# Changing a nanobody against a PilZ domain-containing protein

Target, a PilZ domain-containing protein from Chloroflexota: MIQSERREMPRRDIVYQISYECFNARGEKVDVGTARTVNISGRGALIEMSRGVDLDASLILWIQGPFHMVLVKGAVVHSRLANDGSFHVGVRLMDIIEGTWEIWERIAQTRLEEERP

Starting nanobody (VHH): QVQLVETGGGLVQTGGSLRLSCKASGRISRHYAMGWFRQAPGKERDFVAKIFLLGDYTTYADSVKGRFTISRDNASNMVYLLMNNLKPEDTAVYYCAALRPSGYGSNSPSSASYWGQGTQVTVSS

A model of the two together, with the target as the first chain:
Amino acid sequence: MIQSERREMPRRDIVYQISYECFNARGEKVDVGTARTVNISGRGALIEMSRGVDLDASLILWIQGPFHMVLVKGAVVHSRLANDGSFHVGVRLMDIIEGTWEIWERIAQTRLEEERP
Amino acid sequence: QVQLVETGGGLVQTGGSLRLSCKASGRISRHYAMGWFRQAPGKERDFVAKIFLLGDYTTYADSVKGRFTISRDNASNMVYLLMNNLKPEDTAVYYCAALRPSGYGSNSPSSASYWGQGTQVTVSS
């Protein structure tokens, strides 16, 4: 059997520790917490959370990078239970509250080499 | 149908203060921001400040940071702009606006779905 080559690219997404506020469809704040990103793209992010969120929820995300911070609002587009029991929550970027589009794009395009020799 | 009505404009001396109010009637999505723009004669309509309806986060134009404060009262559907330490260059018609999510963090007038009629602020020397 040929082993899956899931690591053909030596780069991986940067994991950001984040703070979030979750709002329900009526705009009520229903959760506050911390989480981490699975990935960030130009149009949104995939977030690893300990709790699921409703598909009509909104998240406000505080992302503190080493040189810049952004505060963004995202619309939840999917939420699914991952193999490790965490929830992978997909959000579409709706607004940048603090920071700039250029900072968001830089974050979304930045990757790390795998750390191993 | 959304209507925005500004009040509180007027004539004030340099260094003075003024508070603008915007009453919103009708339904505005919680995903919007409410904001203020201003237009001096012969100039474009420029961003002043906005407040996001989810979480009450605020942003300001650099020219007004530290002098102006935007706030809102959800119970009364009011948005306020407190303007302190006014300068002659703050003279303009001030417009209340309801701003769609832009996806780019844009402070452009093109993000506004609704505008008020404007209120004149004149700062004398």
């Amino acid at each position: 059997m040929i082993q899956s080559e899931r690591r053909e690219m030596p780069r991986r997404d940067i994991v950001y520790q984040i703070s979030y506020e979750c709002f329900n469809a009526r705009g009520e704040k229903v959760d506050v917490g911390t989480a981490r990103t699975v990935n960030i793209s130009g149009r949104g992010a995939l977030i690893e959370m300990s709790r699921g969120v409703d598909l009509d929820a909104s998240l406000i995300l505080w992302i503190q990078g080493p040189f810049h911070m952004v505060l963004v609002k995202g619309a939840v587009v999917h939420s699914r239970l991952a193999n490790d029991g965490s929830f992978h929550v997909g959000v579409r970027l709706m607004d940048i509250i603090e920071g700039t589009w250029e900072i968001w794009e830089r974050i979304a395009q930045t990757r790390l080499e795998e750390e191993r020799p | 149908q959304v209507q925005l009505v500004e009040t509180g404009g007027g004539l004030v001396q340099t260094g003075g203060s003024l508070r603008l109010s915007c009453k919103a009637s009708g339904r505005i999505s919680r995903h919007y921001a409410m904001g203020w723009f201003r237009q001096a004669p012969g100039k474009e309509r420029d961003f002043v400040a906005k407040i996001f309806l989810l979480g009450d986060y605020t942003t300001y134009a650099d020219s007004v940071k530290g002098r102006f404060t935007i706030s809102r009262d959800n119970a009364s559907n009011m948005v306020y702009l407190l303007m302190n330490n006014l300068k002659p260059e703050d003279t303009a018609v001030y417009y209340c606006a309801a701003l769609r999510p832009s996806g780019y963090g844009s402070n452009s007038p093109s993000s506004a779905s609704y505008w008020g009629q404007g209120t004149q602020v004149t700062v004398s020397s």

The target site spans strand residues Glu21, Phe23, Ser58, Ile60, Leu71, Lys73 and Leu93 to Ile97, a loop from Ala25 to Gly27, and Trp101 in a helix. None of these nanobodies has been made or assayed; all structures and outcomes are computed.

Numbering is sequential along each chain and follows no antibody scheme. Every mutant is built from and compared with the template, the best design so far.

## 1. Y57S and G103N

What happens when Y57S in CDR2 is combined with G103N in CDR3?

Predicted binding is greatly reduced, and the mutant has no reliable placement. In the template, binder Tyr57 hydrogen-bonds to target Glu21 and rests against Ile60, Leu71 and Ile97, while binder Gly103 pairs backbone to backbone with target Met94. Serine may be too short, or asparagine may disturb the pairing.

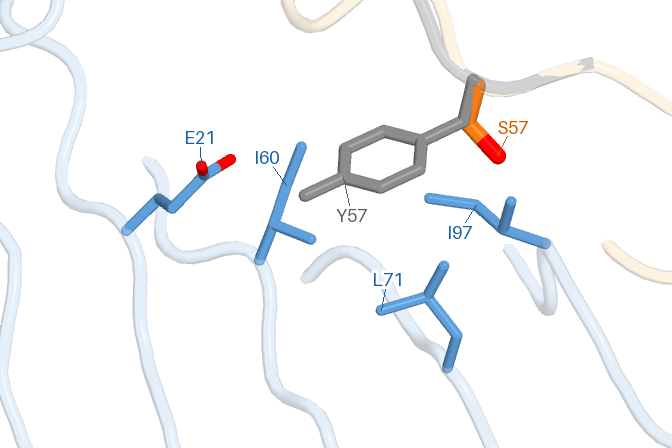
Y57S overlaid on the template's pose, with the old side chain gray, the new one orange, and target Glu21, Ile60, Leu71 and Ile97 blue. Each close-up shows one of several predicted models, with close polar atoms joined by dashes; the discussion ignores those that don't recur across predictions.

## 2. F52L and Y57F

How does the CDR2 pair F52L and Y57F fare?

It ranks far lower, with no dependable pose. Binder Phe52 lies against target Asp95 and Ile97, and leucine offers a smaller, less flat surface. Phenylalanine at 57 keeps the ring but lacks the hydroxyl that bonds to target Glu21. Either loss could be responsible.

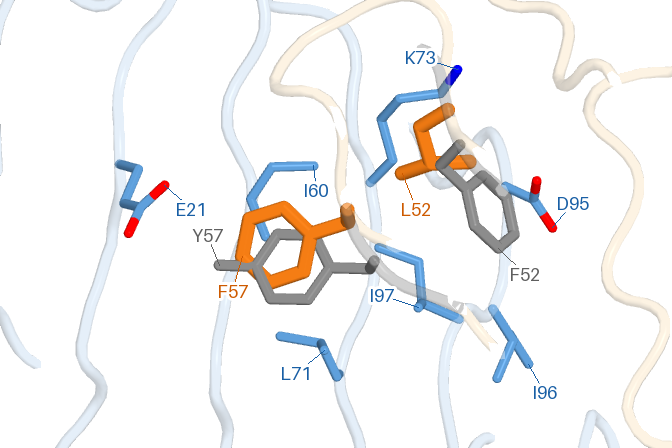
F52L and Y57F with target Glu21, Ile60, Leu71, Asp95 and Ile97.

## 3. Y104N

What does Y104N do in CDR3?

It is predicted to improve binding, and the mutant becomes the template. Binder Tyr104 sits against target Trp101, and so does the smaller, polar asparagine. An aromatic ring is evidently unnecessary here, but the contacts do not explain the gain.

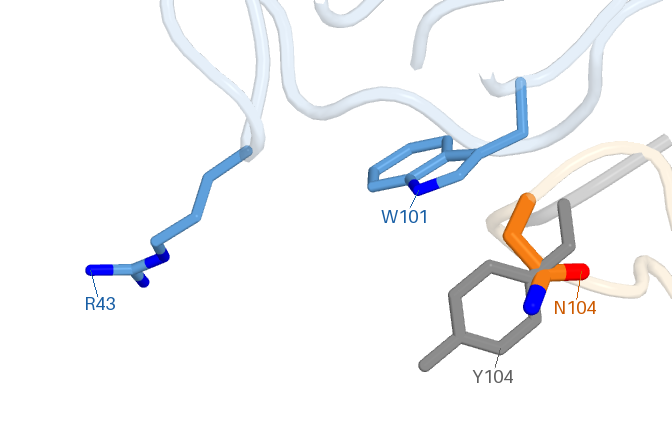
Y104N with target Arg43 and Trp101.

## 4. S102K

What follows from S102K in CDR3?

Predicted affinity decreases sharply, and the binder's position becomes uncertain. Binder Ser102 hydrogen-bonds to target Asp95 through both backbone and hydroxyl. Lysine complements the aspartate's charge, but is probably too long to reproduce this close fit.

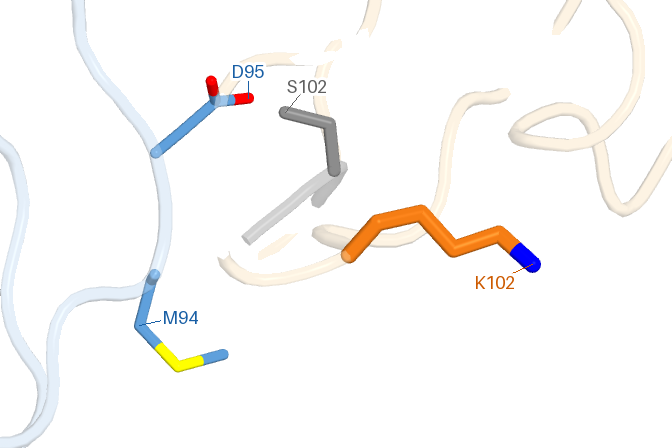
S102K with target Met94 and Asp95.

## 5. H31D and F52W

How do H31D in CDR1 and F52W in CDR2 affect binding?

Together they increase predicted affinity, and both join Y104N in the template. Binder His31 reaches target Lys73 through a backbone hydrogen bond; Asp31 instead forms a salt bridge with it and lies against both Lys73 and Met94. Binder Trp52 keeps phenylalanine's contacts with target Asp95 and Ile97 and extends to Lys73.

The backbones of binder Asn104 and Gly105 also gain hydrogen bonds to target Asp95. Charge pairing and a broader ring are both plausible causes, and neither change is tried alone.

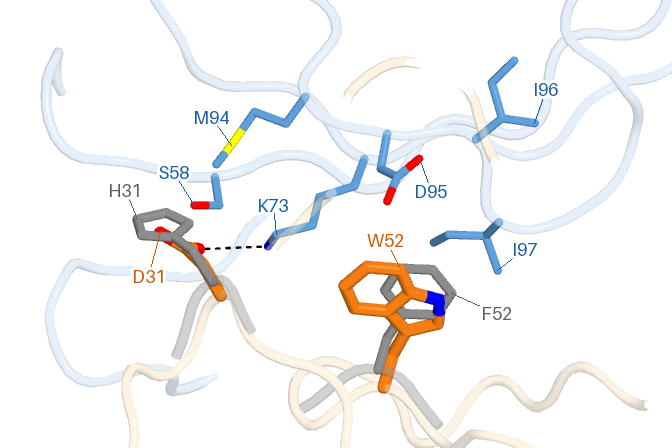
H31D and F52W with target Lys73, Met94, Asp95 and Ile97.

## 6. Y57A

Where does Y57A in CDR2 rank?

Far lower than the template, and no convincing complex emerges. Alanine removes both the hydroxyl that bonds to target Glu21 and the ring that covers Ile60, Leu71 and Ile97. Made alone, this change shows that the modelled interface depends on binder Tyr57, though not on which part of it.

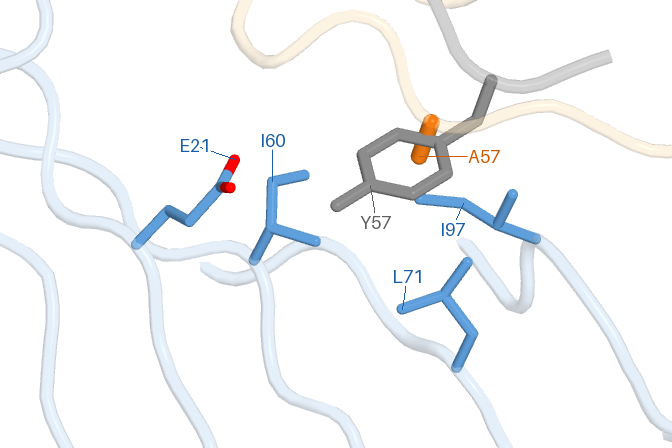
Y57A with target Glu21, Ile60, Leu71 and Ile97.

## 7. L54Y

What is the effect of L54Y in CDR2?

It is predicted to impair binding severely. Binder Leu54 rests on target Phe23 and Gly27. Tyrosine keeps Gly27 and hydrogen-bonds to the Ala25 backbone, but gives up Phe23.

Elsewhere, binder Lys50 gains a salt bridge to target Asp95, while binder Asp31 loses its packing against target Lys73 and binder Asn104 its backbone bond to Asp95. The new polar contacts apparently cannot make up for the poorer fit.

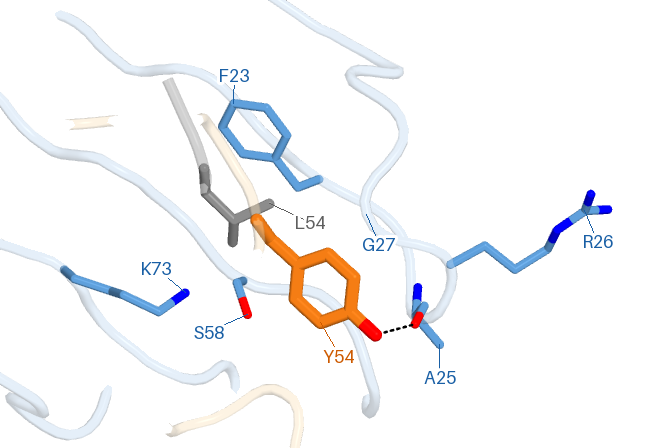
L54Y with target Phe23, Ala25, Gly27 and Lys73.

## 8. S102Y

How does the CDR3 change S102Y turn out?

It is predicted to be very harmful, leaving the pose unresolved. Tyrosine has a hydroxyl, but holds it much farther from the backbone than binder Ser102 does. Together with the lysine mutant, this suggests that bonding to target Asp95 needs a short side chain.

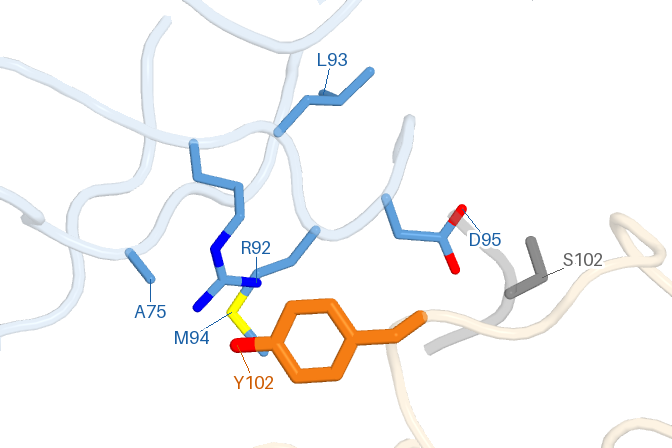
S102Y overlaid on the template's pose, with target Arg92, Met94 and Asp95.

## 9. R30I

What does R30I do in CDR1?

Predicted binding is essentially unchanged, so the template stays. In the starting design, binder Arg30 hydrogen-bonds to the backbones of target Ala25 and Asp56, but in the template it only grazes Arg26, Gly27 and Lys73. Isoleucine likewise skims target Asn24 to Gly27, so little seems to be lost or gained.

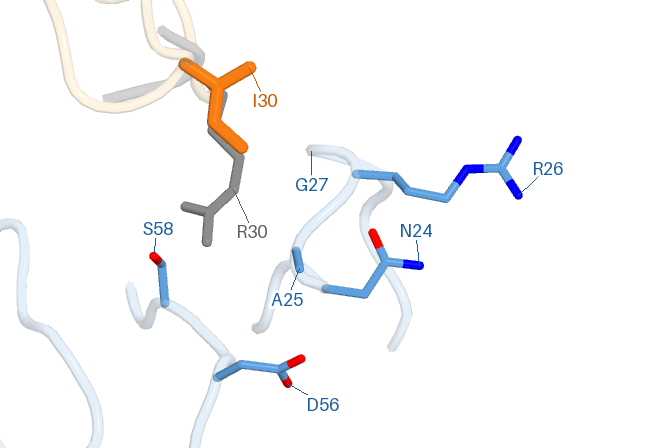
R30I with target Asn24, Ala25, Arg26 and Gly27.

## 10. R30N

And R30N at the same position?

This mutant ranks about level with the template and is not kept. Binder Asn30 replaces arginine's glancing contacts with a hydrogen bond to the target Arg26 backbone, while binder Asp31 loses contact with target Met94. The effects may cancel, or both may be minor.

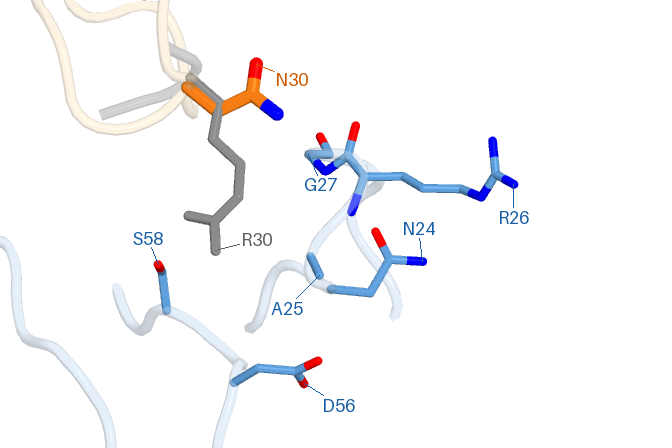
R30N with target Ala25, Arg26 and Gly27.

## 11. G55H and G105L

What comes of pairing G55H in CDR2 with G105L in CDR3?

Predicted affinity decreases steeply, and no trustworthy pose is found. Binder Gly55 just brushes target Phe23, and the backbone of binder Gly105 bonds to target Asp95. Glycine allows close approaches and unusual backbone angles, so a bulky replacement could disrupt either loop.

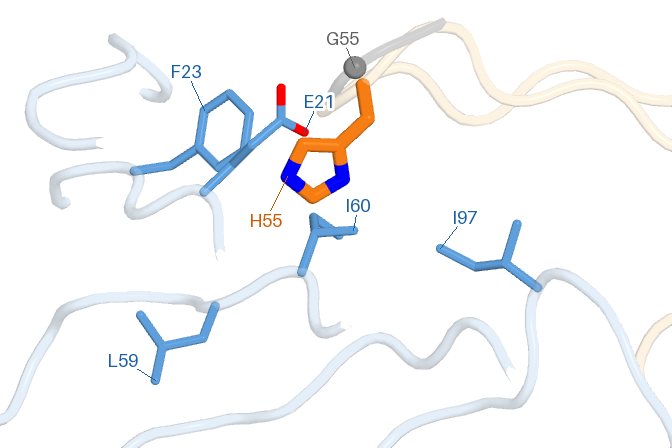
G55H overlaid on the template's pose, with target Glu21, Phe23 and Ile60.

## 12. K50D and G103L

How do K50D in CDR2 and G103L in CDR3 compare with the template?

They rank far lower, without a credible binding position. Binder Lys50 makes only slight contact with target Asp95, but aspartate would bring like charges together. Leucine at 103 may obstruct the glycine's backbone pairing with target Met94. The two effects cannot be separated.

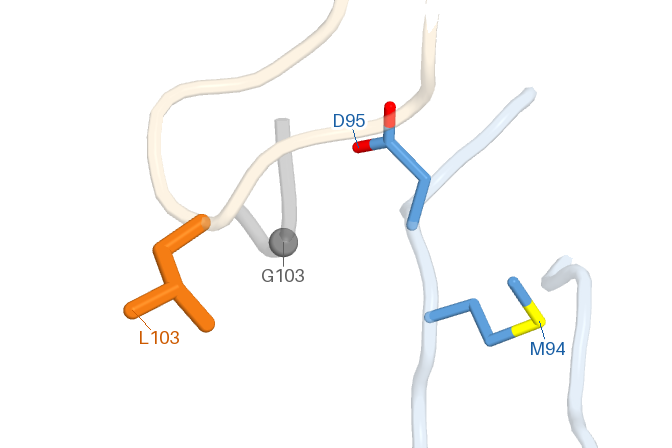
G103L overlaid on the template's pose, with target Met94 and Asp95.

## 13. R30M

What difference does R30M make in CDR1?

It is predicted to be harmless but no help, and is not carried forward. Binder Met30 settles against target Gly27, which arginine only grazes, while binder Asp31 again loses target Met94. Charged, polar and hydrophobic residues perform alike at 30, suggesting a peripheral role.

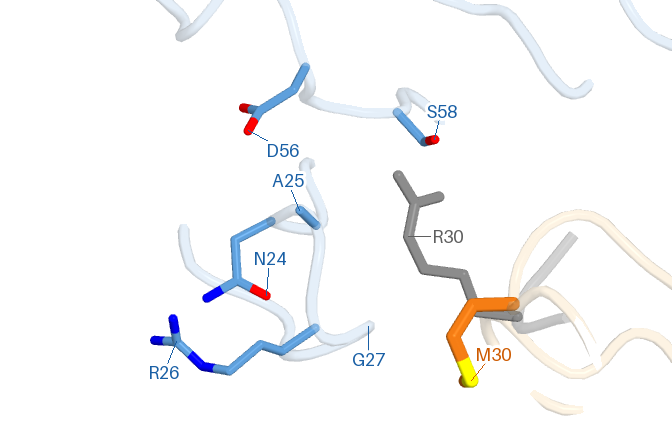
R30M with target Ala25, Arg26 and Gly27.

## 14. N104R

What happens with N104R in CDR3?

Predicted binding is strongly reduced, and the complex cannot be modelled with confidence. Binder Asn104 touches target Trp101 and bonds through its backbone to Asp95. Arginine could in principle suit both partners, but its charge or long, flexible chain may unsettle the loop. Size alone is a weak explanation, since tyrosine is accommodated in the starting design.

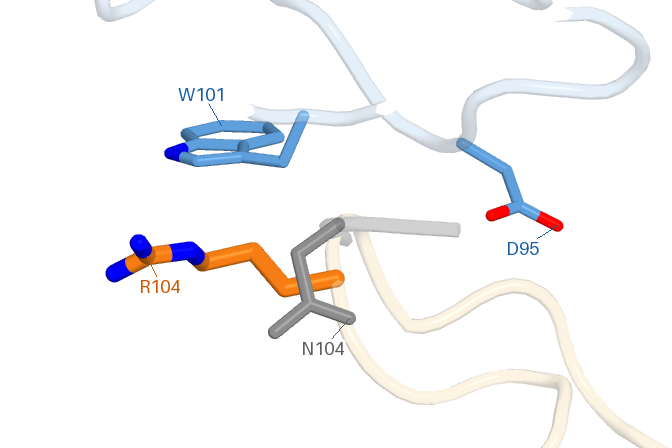
N104R with target Asp95 and Trp101.

## 15. L54R and G103E

How does L54R in CDR2 fare alongside G103E in CDR3?

The pair is predicted to impair binding greatly and yields no settled pose. Arginine replaces binder Leu54's hydrophobic contact with target Phe23 and Gly27 by a positive charge near target Lys73. Glutamate replaces binder Gly103, the backbone partner of target Met94, with a negative charge near target Asp95. Either could be unfavorable.

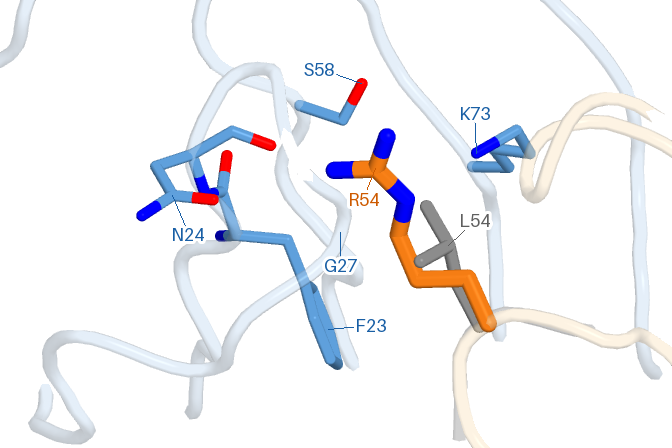
L54R overlaid on the template's pose, with target Phe23, Gly27 and Lys73.

## 16. T59S and G105P

What results from T59S in CDR2 with G105P in CDR3?

The mutant ranks much lower, and its pose shifts. Binder Thr59 hydrogen-bonds to the target Ile97 backbone, whereas serine holds no lasting contact. Proline lacks a backbone NH, and binder Pro105 loses glycine's bond to target Asp95, merely brushing Gly99.

Binder Tyr57 gains contact with target Trp62, but binder Asp31 and Pro101 lose target Met94, and binder Trp52 loses target Lys73. Either change might start this rearrangement.

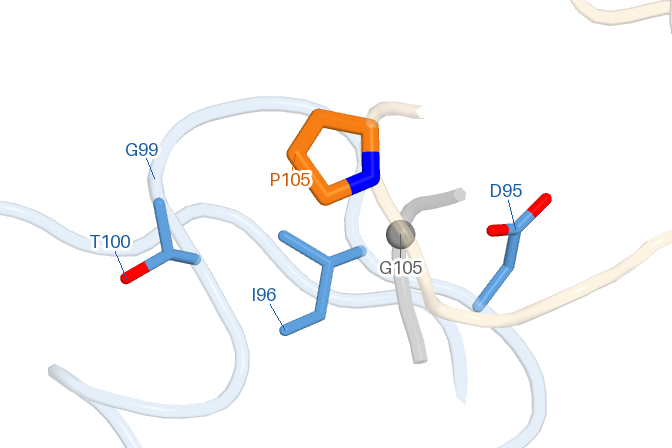
G105P with target Asp95, Ile96, Gly99 and Thr100.

## 17. R30I and L54I

What is the effect of R30I in CDR1 with L54I in CDR2?

Predicted binding is improved, and both changes are kept. Binder Ile30, like arginine, only skims the target loop around Arg26. Binder Ile54 keeps leucine's contact with target Phe23 and trades Gly27 for Lys73.

Because R30I alone is neutral on the same template, L54I is the likely source of the gain. Its earlier branching may fit better between Phe23 and the hydrocarbon stem of Lys73.

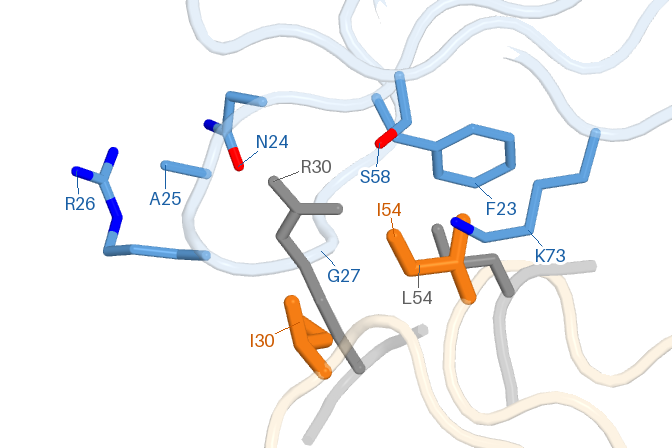
R30I and L54I with target Phe23, Arg26, Gly27 and Lys73.

## The resulting design

The best design carries R30I, H31D, F52W, L54I and Y104N. It ranks far higher than the starting nanobody, and its interface is predicted with confidence.

Its sequence: QVQLVETGGGLVQTGGSLRLSCKASGRISIDYAMGWFRQAPGKERDFVAKIWLIGDYTTYADSVKGRFTISRDNASNMVYLLMNNLKPEDTAVYYCAALRPSGNGSNSPSSASYWGQGTQVTVSS

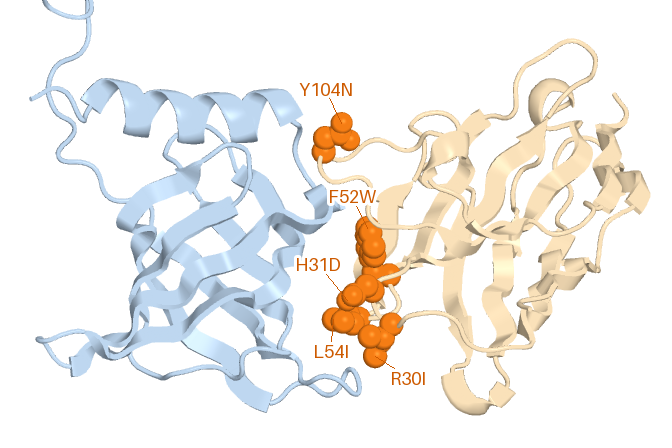
The whole final complex, with the target pale blue, the binder pale orange and side chains that differ from the start as orange spheres.

## What this target wants

The predictions favor a CDR3 that lies close along target Met94 and Asp95. Binder Pro101 rests on Met94, Gly103 pairs with its backbone, and Ser102, Asn104 and Gly105 bond to Asp95. Short, polar serine suits 102, and asparagine suits 104 beside target Trp101. The glycines seem best left alone, although they are only replaced alongside other changes.

In CDR2, the models favor tyrosine at 57 for target Glu21 and the hydrophobic patch of Ile60, Leu71 and Ile97, and a compact, branched hydrophobic residue at 54 against target Phe23. Tryptophan at 52 and aspartate at 31, favored as a pair, engage target Lys73 by packing and by charge. Position 30 tolerates varied chemistry.

The predictions argue against stripping the side chain from 57, placing tyrosine at 54, placing long or bulky residues at 102, or putting arginine at 104. A new hydrogen bond or salt bridge is not enough to raise predicted affinity if the surrounding fit suffers.